Substitutions in a minibinder against a Rhodobacterales DUF4240 protein

The target was a DUF4240 domain-containing protein from Rhodobacterales.

Target sequence: MEPLADDKFWKSIGLIEGTGWSDAKTDLAPLVYFLSKQTDNTIFSFEEALSRKVHALDTRKHYRRMCGFFPGQADTFLYKRLAVVAQGERVFEAILTSPKRYMRWPTDWLEQLLYTAREAYELKHGTEMPFSATVSVESFENESGWRS

Starting binder sequence: MKSPEEKDDEEEEERRRKQFLKGLIITVEDLEEIGKDAKKIIKFIVSAGKDFLNGQSYGVKEAFLEFLEFVKENKGNLTIEKLVEFLKKMLNR

Here is the predicted structure of the unmutated complex.
Amino acid sequence: MEPLADDKFWKSIGLIEGTGWSDAKTDLAPLVYFLSKQTDNTIFSFEEALSRKVHALDTRKHYRRMCGFFPGQADTFLYKRLAVVAQGERVFEAILTSPKRYMRWPTDWLEQLLYTAREAYELKHGTEMPFSATVSVESFENESGWRS
Amino acid sequence: MKSPEEKDDEEEEERRRKQFLKGLIITVEDLEEIGKDAKKIIKFIVSAGKDFLNGQSYGVKEAFLEFLEFVKENKGNLTIEKLVEFLKKMLNR
Repeated sequence: MEPLADDKFWKSIGLIEGTGWSDAKTDLAPLVYFLSKQTDNTIFSFEEALSRKVHALDTRKHYRRMCGFFPGQADTFLYKRLAVVAQGERVFEAILTSPKRYMRWPTDWLEQLLYTAREAYELKHGTEMPFSATVSVESFENESGWRS
Repeated sequence: MKSPEEKDDEEEEERRRKQFLKGLIITVEDLEEIGKDAKKIIKFIVSAGKDFLNGQSYGVKEAFLEFLEFVKENKGNLTIEKLVEFLKKMLNR
């Protein structure tokens, strides 16, 4: 599956609302609704693009900045990587190329972004999404990012 | 959360166990890189583990207990290489 083109992907991410007074589900509702009105191919290509961006941040240097030395941080690392993607293209690219630019923010954790394509598909069809991305979003799976 | 329909509970526990062990290996390697010896690394992991294990899944708790048993059985003979070797064996089991 080809990932959604970057300009379309980041436009979609731009639909995420962050008012500081709402929860993650409310913040992501515009994105989920938008995707539910797209073709199935667009929903799947969004999932592929998200997974690739999250996978790209899965490196030892990003992990040390985001999670430090504490054990049991695999899920925390995933959710923090999702929050970086949610900050948009400029923040994502800055942190991707220079992990030292990562800063902790009140909303530095965004698990719910992981589910948006799945939720959009289920809203559109009433059934479970029959698609999985070609790369894993799971922590420690980006082999080149962990090589010493 | 809803009933787990995608995977059975055993597969999810094994995933969490493996991720925990991978994370421990990374913690050991990163602490070694900044100059900590095996005793200091073990002390940090044990202390940190007491603080975070509350609310963790059975697979993670079991893996941590196995780690503690290994440390107890190998008192006085632990090197970082032995520690990483043990964690990798647990991971590939």

Every structure and effect reported here was computed by a predictive model, and none was measured.

1. F52V likely made the binder neither tighter nor looser than its parent, the best design so far and at this point the starting sequence. Phe52, on the binder's second helix, had rested against Pro71 in a target loop, and the shorter valine made no consistent contact with the target. That ring-to-ring contact therefore seemed dispensable. The parent was kept.

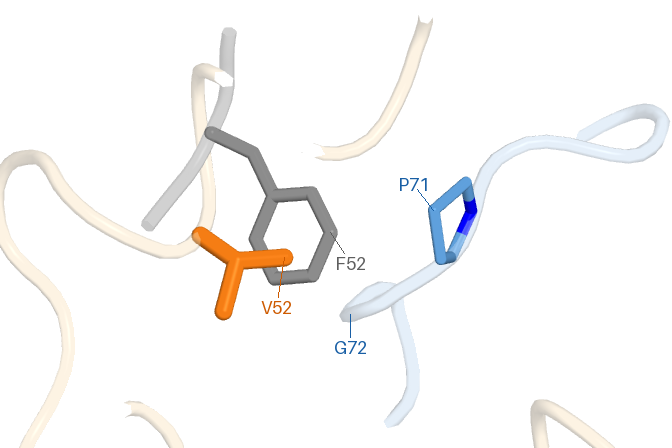
F52V beside target Pro71 and Gly72, with the old side chain in gray, the new one in orange and target residues in blue. In every panel, a dashed line is a polar contact in that particular model; some don't hold up in repeat predictions, and the text doesn't count them.

2. Against the target, L31W with F52N made for a much worse predicted binder, one that could not be placed reliably. In the parent, Leu31 on the first helix lay against target Phe69. Since the phenylalanine at 52 had proved expendable, I would suspect the bulky tryptophan, although a polar asparagine beside target Pro71 might have carried its own cost. Both were discarded.

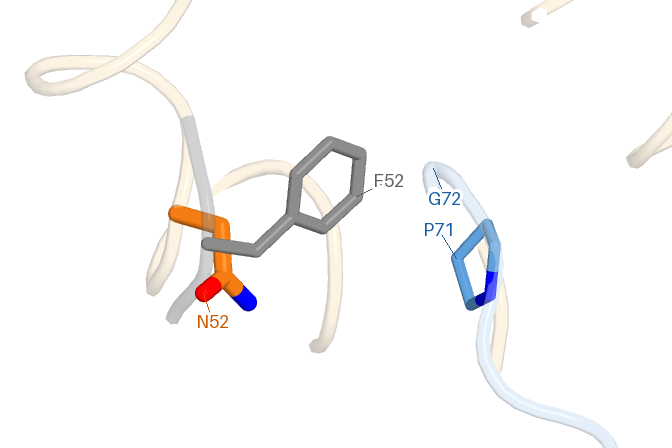
F52N near target Pro71 and Gly72, with the candidate superimposed on the parent's pose.

3. Predicted binding by the R16K candidate resembled that of the parent. Neither arginine nor lysine at this first-helix position kept up a contact with the target, and the positive charge was preserved, so there was little to gain or lose. Arg16 stayed.

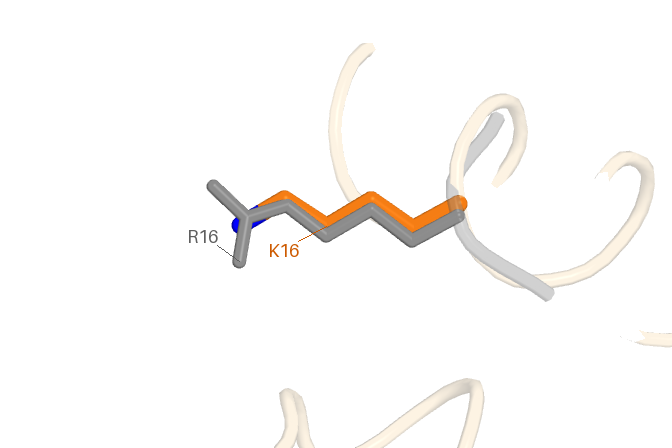
R16K, with no target residue near enough to be drawn.

4. With R15K, F20W and A48V together, modelled engagement of the target fell sharply, and no dependable complex emerged. The binder's Arg15 had bridged target Asp75 and Glu138, Phe20 had covered target Gly72, and Ala48 had sat against target Phe70 and Pro71. Lysine is less able than arginine to span two carboxylates, and the other substitutions added bulk against the target loop. Any of these could have been responsible, and none was retained.

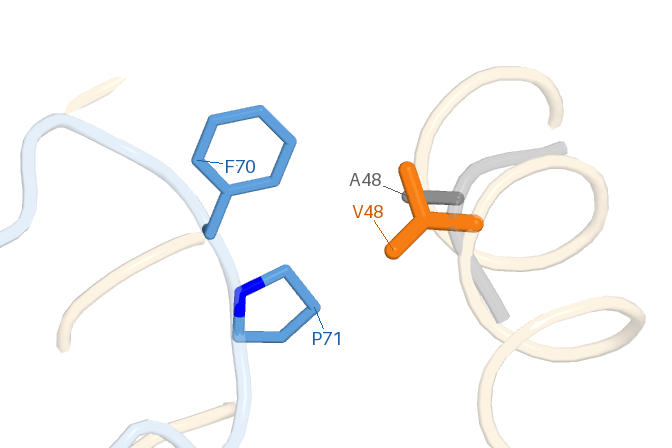
A48V against target Phe70 and Pro71.

5. Grafting Q19R, F20Y and E33Y onto the parent greatly loosened its predicted grip and left the binding mode uncertain. The binder's Gln19 had leaned on target Ala74, next to the contact between Phe20 and target Gly72, while Glu33 had paired with target Arg64. Tyrosine could not reproduce that salt bridge, and the added arginine and hydroxyl may have fitted poorly at 19 and 20. The effects could not be separated, and the parent stood.

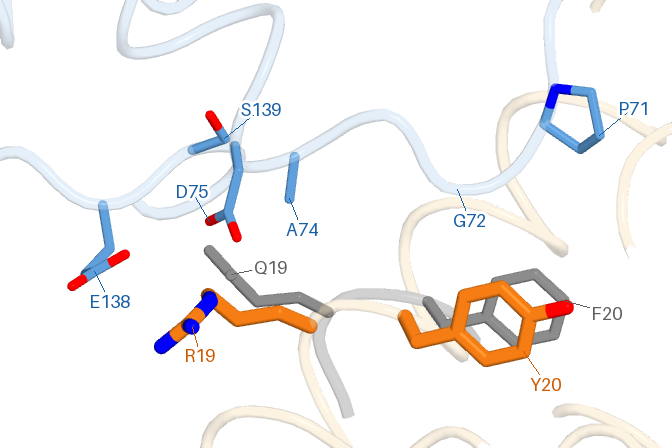
Q19R and F20Y near target Pro71, Gly72, Ala74, Asp75, Glu138 and Ser139.

6. With I26A, D30Y and E33K, predicted binding weakened drastically, and the model found no convincing placement. The binder's Ile26 had nestled among target Tyr63, Phe140 and Trp146. Asp30 had formed salt bridges to target Arg60 and Arg64, with Glu33 also holding Arg64. The candidate thus removed most of a hydrophobic side chain, took away two acids and set a lysine opposite an arginine, each a plausible liability. It was dropped.

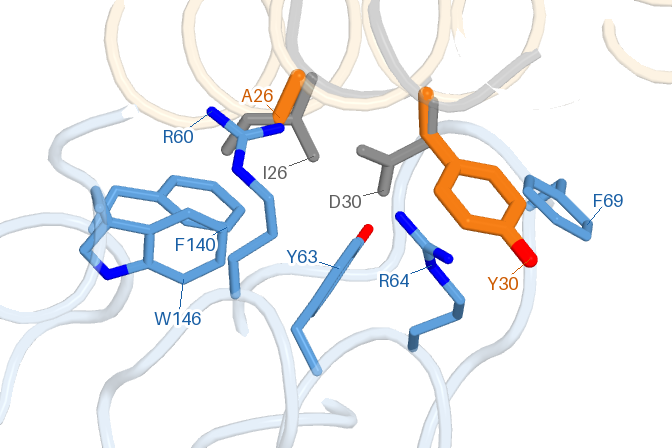
D30Y and I26A among target Arg60, Tyr63, Arg64, Phe69, Phe140 and Trp146, with the candidate overlaid on the parent's pose.

7. I26V likely made the binder tighter than its parent. Valine touched the same three target aromatics as isoleucine, Tyr63, Phe140 and Trp146, so no new partner accounted for the gain. My reading is that this site suited a compact branched side chain, and that losing one carbon let the first helix settle more comfortably. This candidate became the parent.

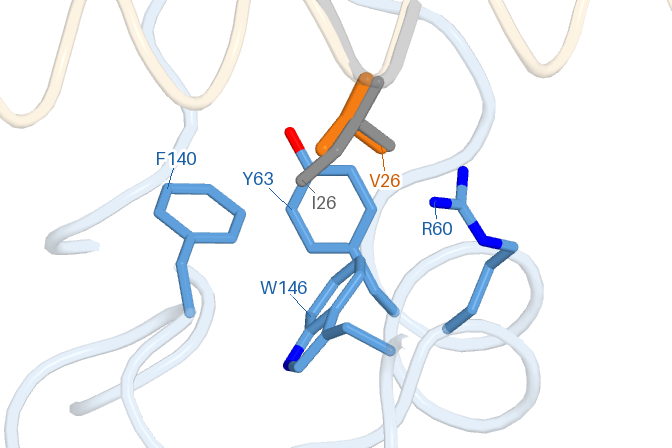
I26V beside target Arg60, Tyr63, Phe140 and Trp146.

8. The combination of K43E, F52V and N54E made for a better predicted binder. Position 43 on the second helix and position 54 in the following loop had no lasting target contact before or after. Val52 gave up the phenylalanine's packing on target Pro71 and Gly72, and binder Asp30 lost its salt bridge to target Arg64, so the contacts did not explain the improvement. F52V alone had been neutral in the starting design, which hinted at a role for the added negative charge without establishing one. All three were carried forward.

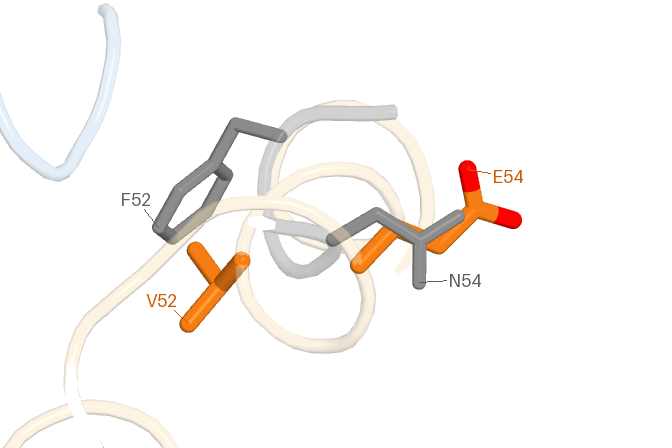
F52V and N54E, with the parent superimposed on the new pose and no target residue within drawing range.

9. Modelled binding by the L31I candidate trailed far behind the parent's, with no trustworthy arrangement of the two chains. Here a single substitution was responsible. Isoleucine has the same size and greasiness as leucine but branches nearer the backbone, so the contact with target Phe69, or the helix packing that supported it, apparently depended on leucine's shape. That would also fit the earlier result with tryptophan. Leu31 was kept.

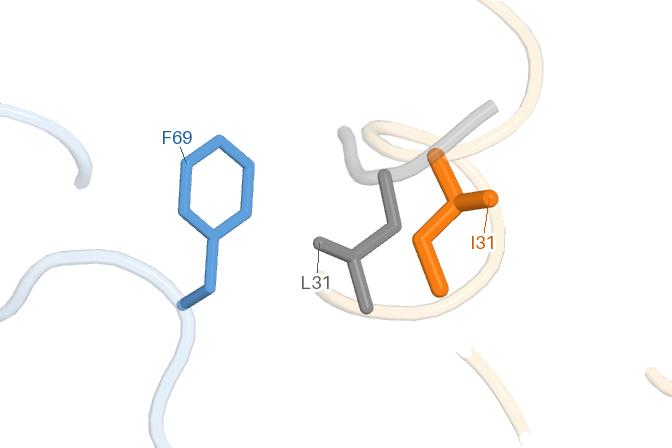
L31I next to target Phe69.

10. Predicted engagement collapsed with F20W and L31V, leaving no well-defined complex. Valine branches like isoleucine and is shorter still, so it may have served target Phe69 no better. The larger ring at 20 might also have crowded target Gly72, but F20W was never tried alone, and both candidates containing it had other suspects. The parent was unchanged.

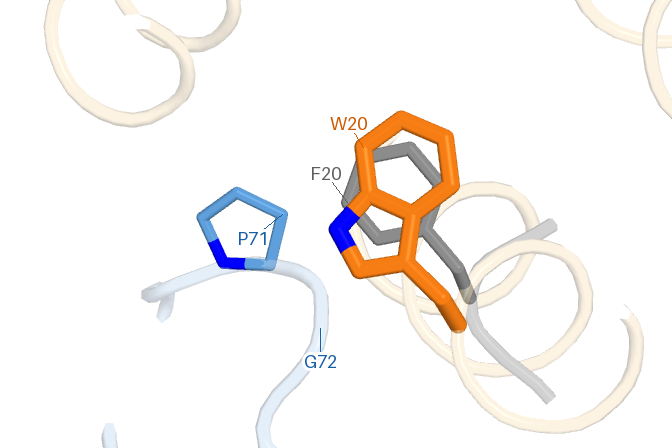
F20W over target Pro71 and Gly72.

11. Adding G23Y, V26I and D30Q to the parent greatly loosened its modelled hold, and the binder's position became unreliable. Its Gly23 had only grazed target Phe140, and a tyrosine there may have propped the first helix away from the surface. Glutamine removed the charge with which Asp30 held target Arg60. V26I reversed an earlier gain, but isoleucine had been compatible with the starting complex and was unlikely to explain so much. None was adopted.

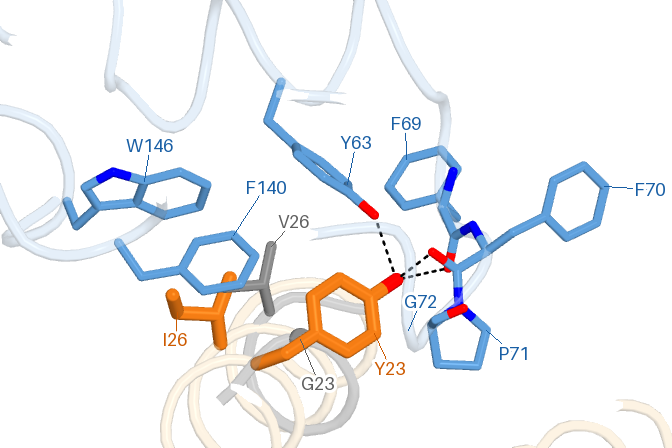
G23Y and V26I near target Tyr63, Phe69, Phe70, Pro71, Gly72, Phe140 and Trp146.

12. With F44Y, predicted binding held steady. Phe44 on the binder's second helix had packed against target Phe69 and Phe70. Tyrosine kept the Phe69 contact, exchanged Phe70 for Pro71 and formed a hydrogen bond to the backbone of Phe69. The new bond may merely have repaid the cost of stripping water from the hydroxyl. Phe44 remained.

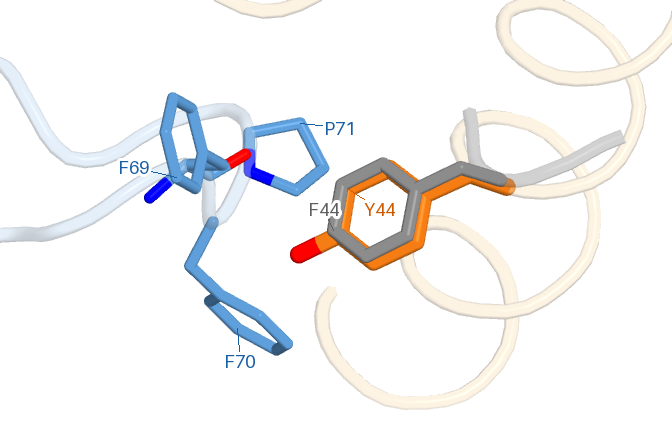
F44Y against target Phe69, Phe70 and Pro71.

13. G23M with V26R likely made the binder far looser, and no credible docking was found. Arginine put a long, charged side chain where Val26 had fitted among target Tyr63, Phe140 and Trp146, while methionine demanded room that glycine had not needed. Both candidates that enlarged position 23 had now fared badly, though both had also altered position 26. The pair was set aside.

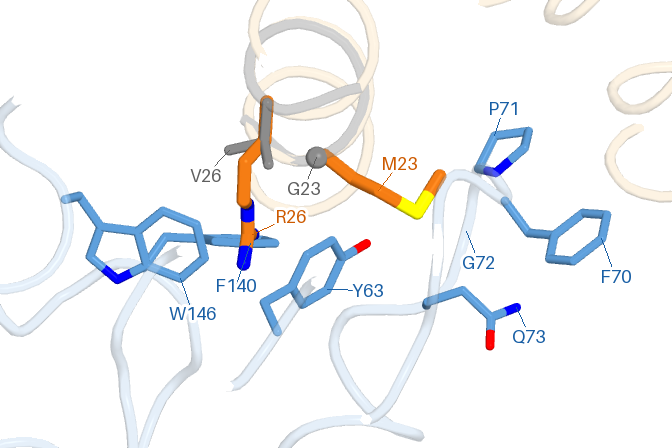
V26R and G23M near target Tyr63, Phe70, Pro71, Gly72, Phe140 and Trp146, with the candidate aligned to the parent's pose.

14. D30F made for a much worse predicted binder. The phenylalanine still touched target Arg60 and reached Ser148, but the salt bridge and the Phe69 contact were gone, and the binder shifted. Its Val26 left target Tyr63 and Phe140, and Thr27 lost its hydrogen bond to the Phe69 backbone. Binder Phe20 picked up target Phe70 and Arg16 paired with target Asp75, but binder Glu12 also came close to that like-charged aspartate. Asp30 appeared to keep the whole helix in register, consistent with the poor showing of candidates carrying tyrosine or glutamine there, and it was retained.

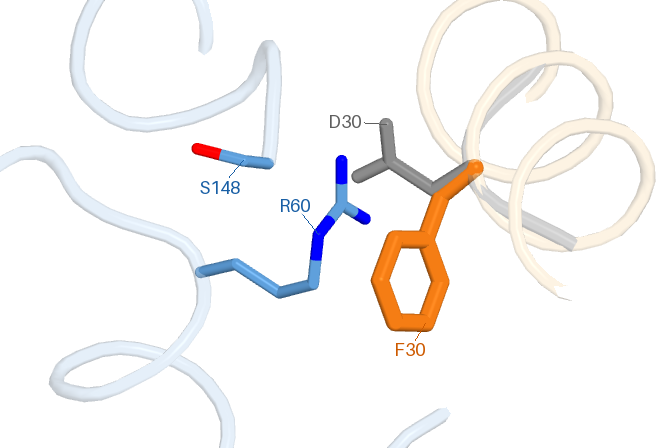
D30F beside target Arg60 and Ser148, with the parent overlaid on the new pose.

15. Predicted binding by the K2H and D9T candidate surpassed that of the parent. Lys2, in the binder's N-terminal loop, had made no persistent contact. His2 tucked against target Asp75, Leu78, Tyr79, Leu114 and Tyr115, hydrogen-bonded to Tyr79 and made a backbone hydrogen bond with Glu138. A ring that can both pack and hydrogen-bond suited this mixed surface. Binder Pro4 also gained contact with target Tyr115, Leu24 with Pro71, and Asp30 with Arg64. Position 9 stayed off the target, so histidine was the more obvious contributor, but threonine may have helped the loop rearrange and neither was tested alone. Both entered the parent.

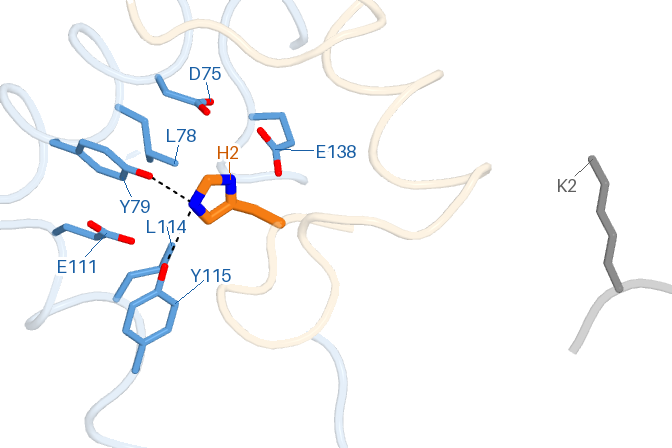
K2H among target Asp75, Leu78, Tyr79, Glu111, Leu114, Tyr115 and Glu138, with the parent superimposed on the new pose.

16. Modelled engagement waned severely with D30F and F44K, to the point that the complex could not be defined. In this parent, binder Asp30 bridged both target Arg60 and Arg64, and its replacement by phenylalanine had already been costly alone. Lysine at 44 additionally put a charge where an aromatic ring had met target Phe69 and Phe70, though its share of the loss was unknown. Neither was kept.

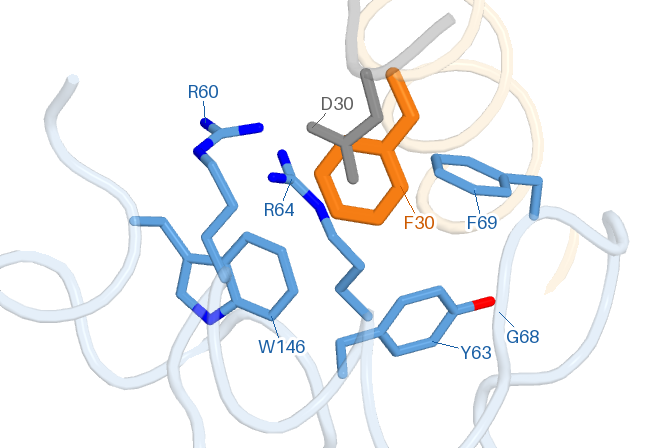
D30F near target Arg60, Tyr63, Arg64, Gly68, Phe69 and Trp146.

17. Introducing A48L loosened the parent's predicted grip. Ala48 on the second helix had touched target Pro71. Leucine reached Phe70 as well, and binder His2 gained a hydrogen bond to target Glu138, so the contacts alone would have suggested a gain. The larger side chain perhaps strained the fit against the target loop, as valine may have done earlier. Ala48 stayed.

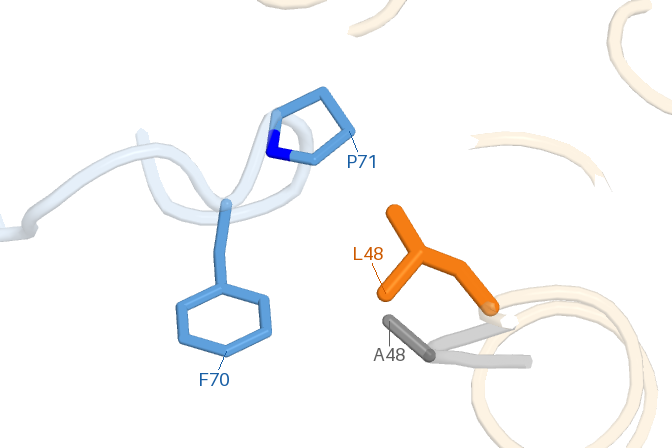
A48L against target Phe70 and Pro71.

18. With F20V, V26L and E33F, predicted binding weakened greatly, and no reliable pose remained. Valine offered target Gly72 less cover than phenylalanine, leucine changed the size and branching of the residue in the target's aromatic cluster, and Phe33 could not form a salt bridge to target Arg64. No single cause could be assigned, and the parent was retained.

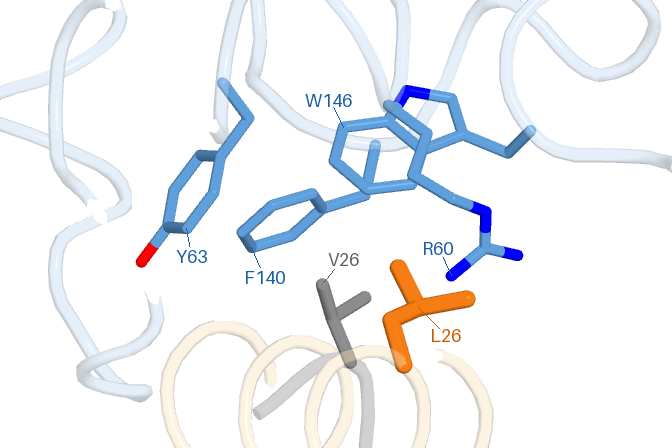
V26L beside target Arg60, Tyr63, Phe140 and Trp146.

The best design overall was candidate 15, which carried K2H, D9T, I26V, K43E, F52V and N54E. It was predicted to bind far better than the starting design, with a confidently modelled interface.

Final binder sequence: MHSPEEKDTEEEEERRRKQFLKGLIVTVEDLEEIGKDAKKIIEFIVSAGKDVLEGQSYGVKEAFLEFLEFVKENKGNLTIEKLVEFLKKMLNR

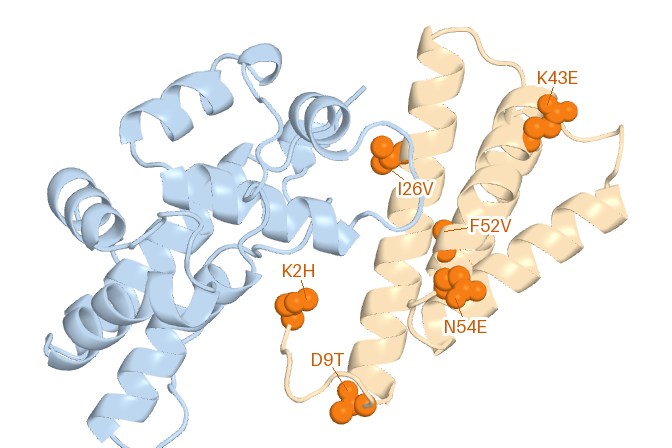
The final complex, with the target in pale blue, the binder in pale orange and the substituted side chains as orange spheres.

For this target, the predictions favored a first helix with closely fitted hydrophobic residues and complementary charges. The firmest evidence was for valine at binder position 26 among target Tyr63, Phe140 and Trp146, leucine at 31 against target Phe69, and aspartate at 30 facing target Arg60 and Arg64. Binder Glu29 and Glu33 paired with those same arginines, while Arg15 met target Asp75 and Glu138, and Lys22 met target Glu141. Binder Thr27, Ile34 and Phe20 lined the target loop from Phe69 to Gly72, although these and the flanking charges were never tested singly.

On the second helix, the predictions accepted phenylalanine or tyrosine at 44, preferred alanine to leucine at 48, and tolerated valine at 52, which touched target Pro71 in the final model. Histidine at 2, introduced with threonine at 9, extended the interface to the patch around target Tyr79 and Tyr115. The predictions argued against trading Asp30 for an aromatic ring, moving the branch point of Leu31 or enlarging Ala48. Less directly, they also disfavored filling the space at Gly23, replacing Phe20 or removing the acid at 33.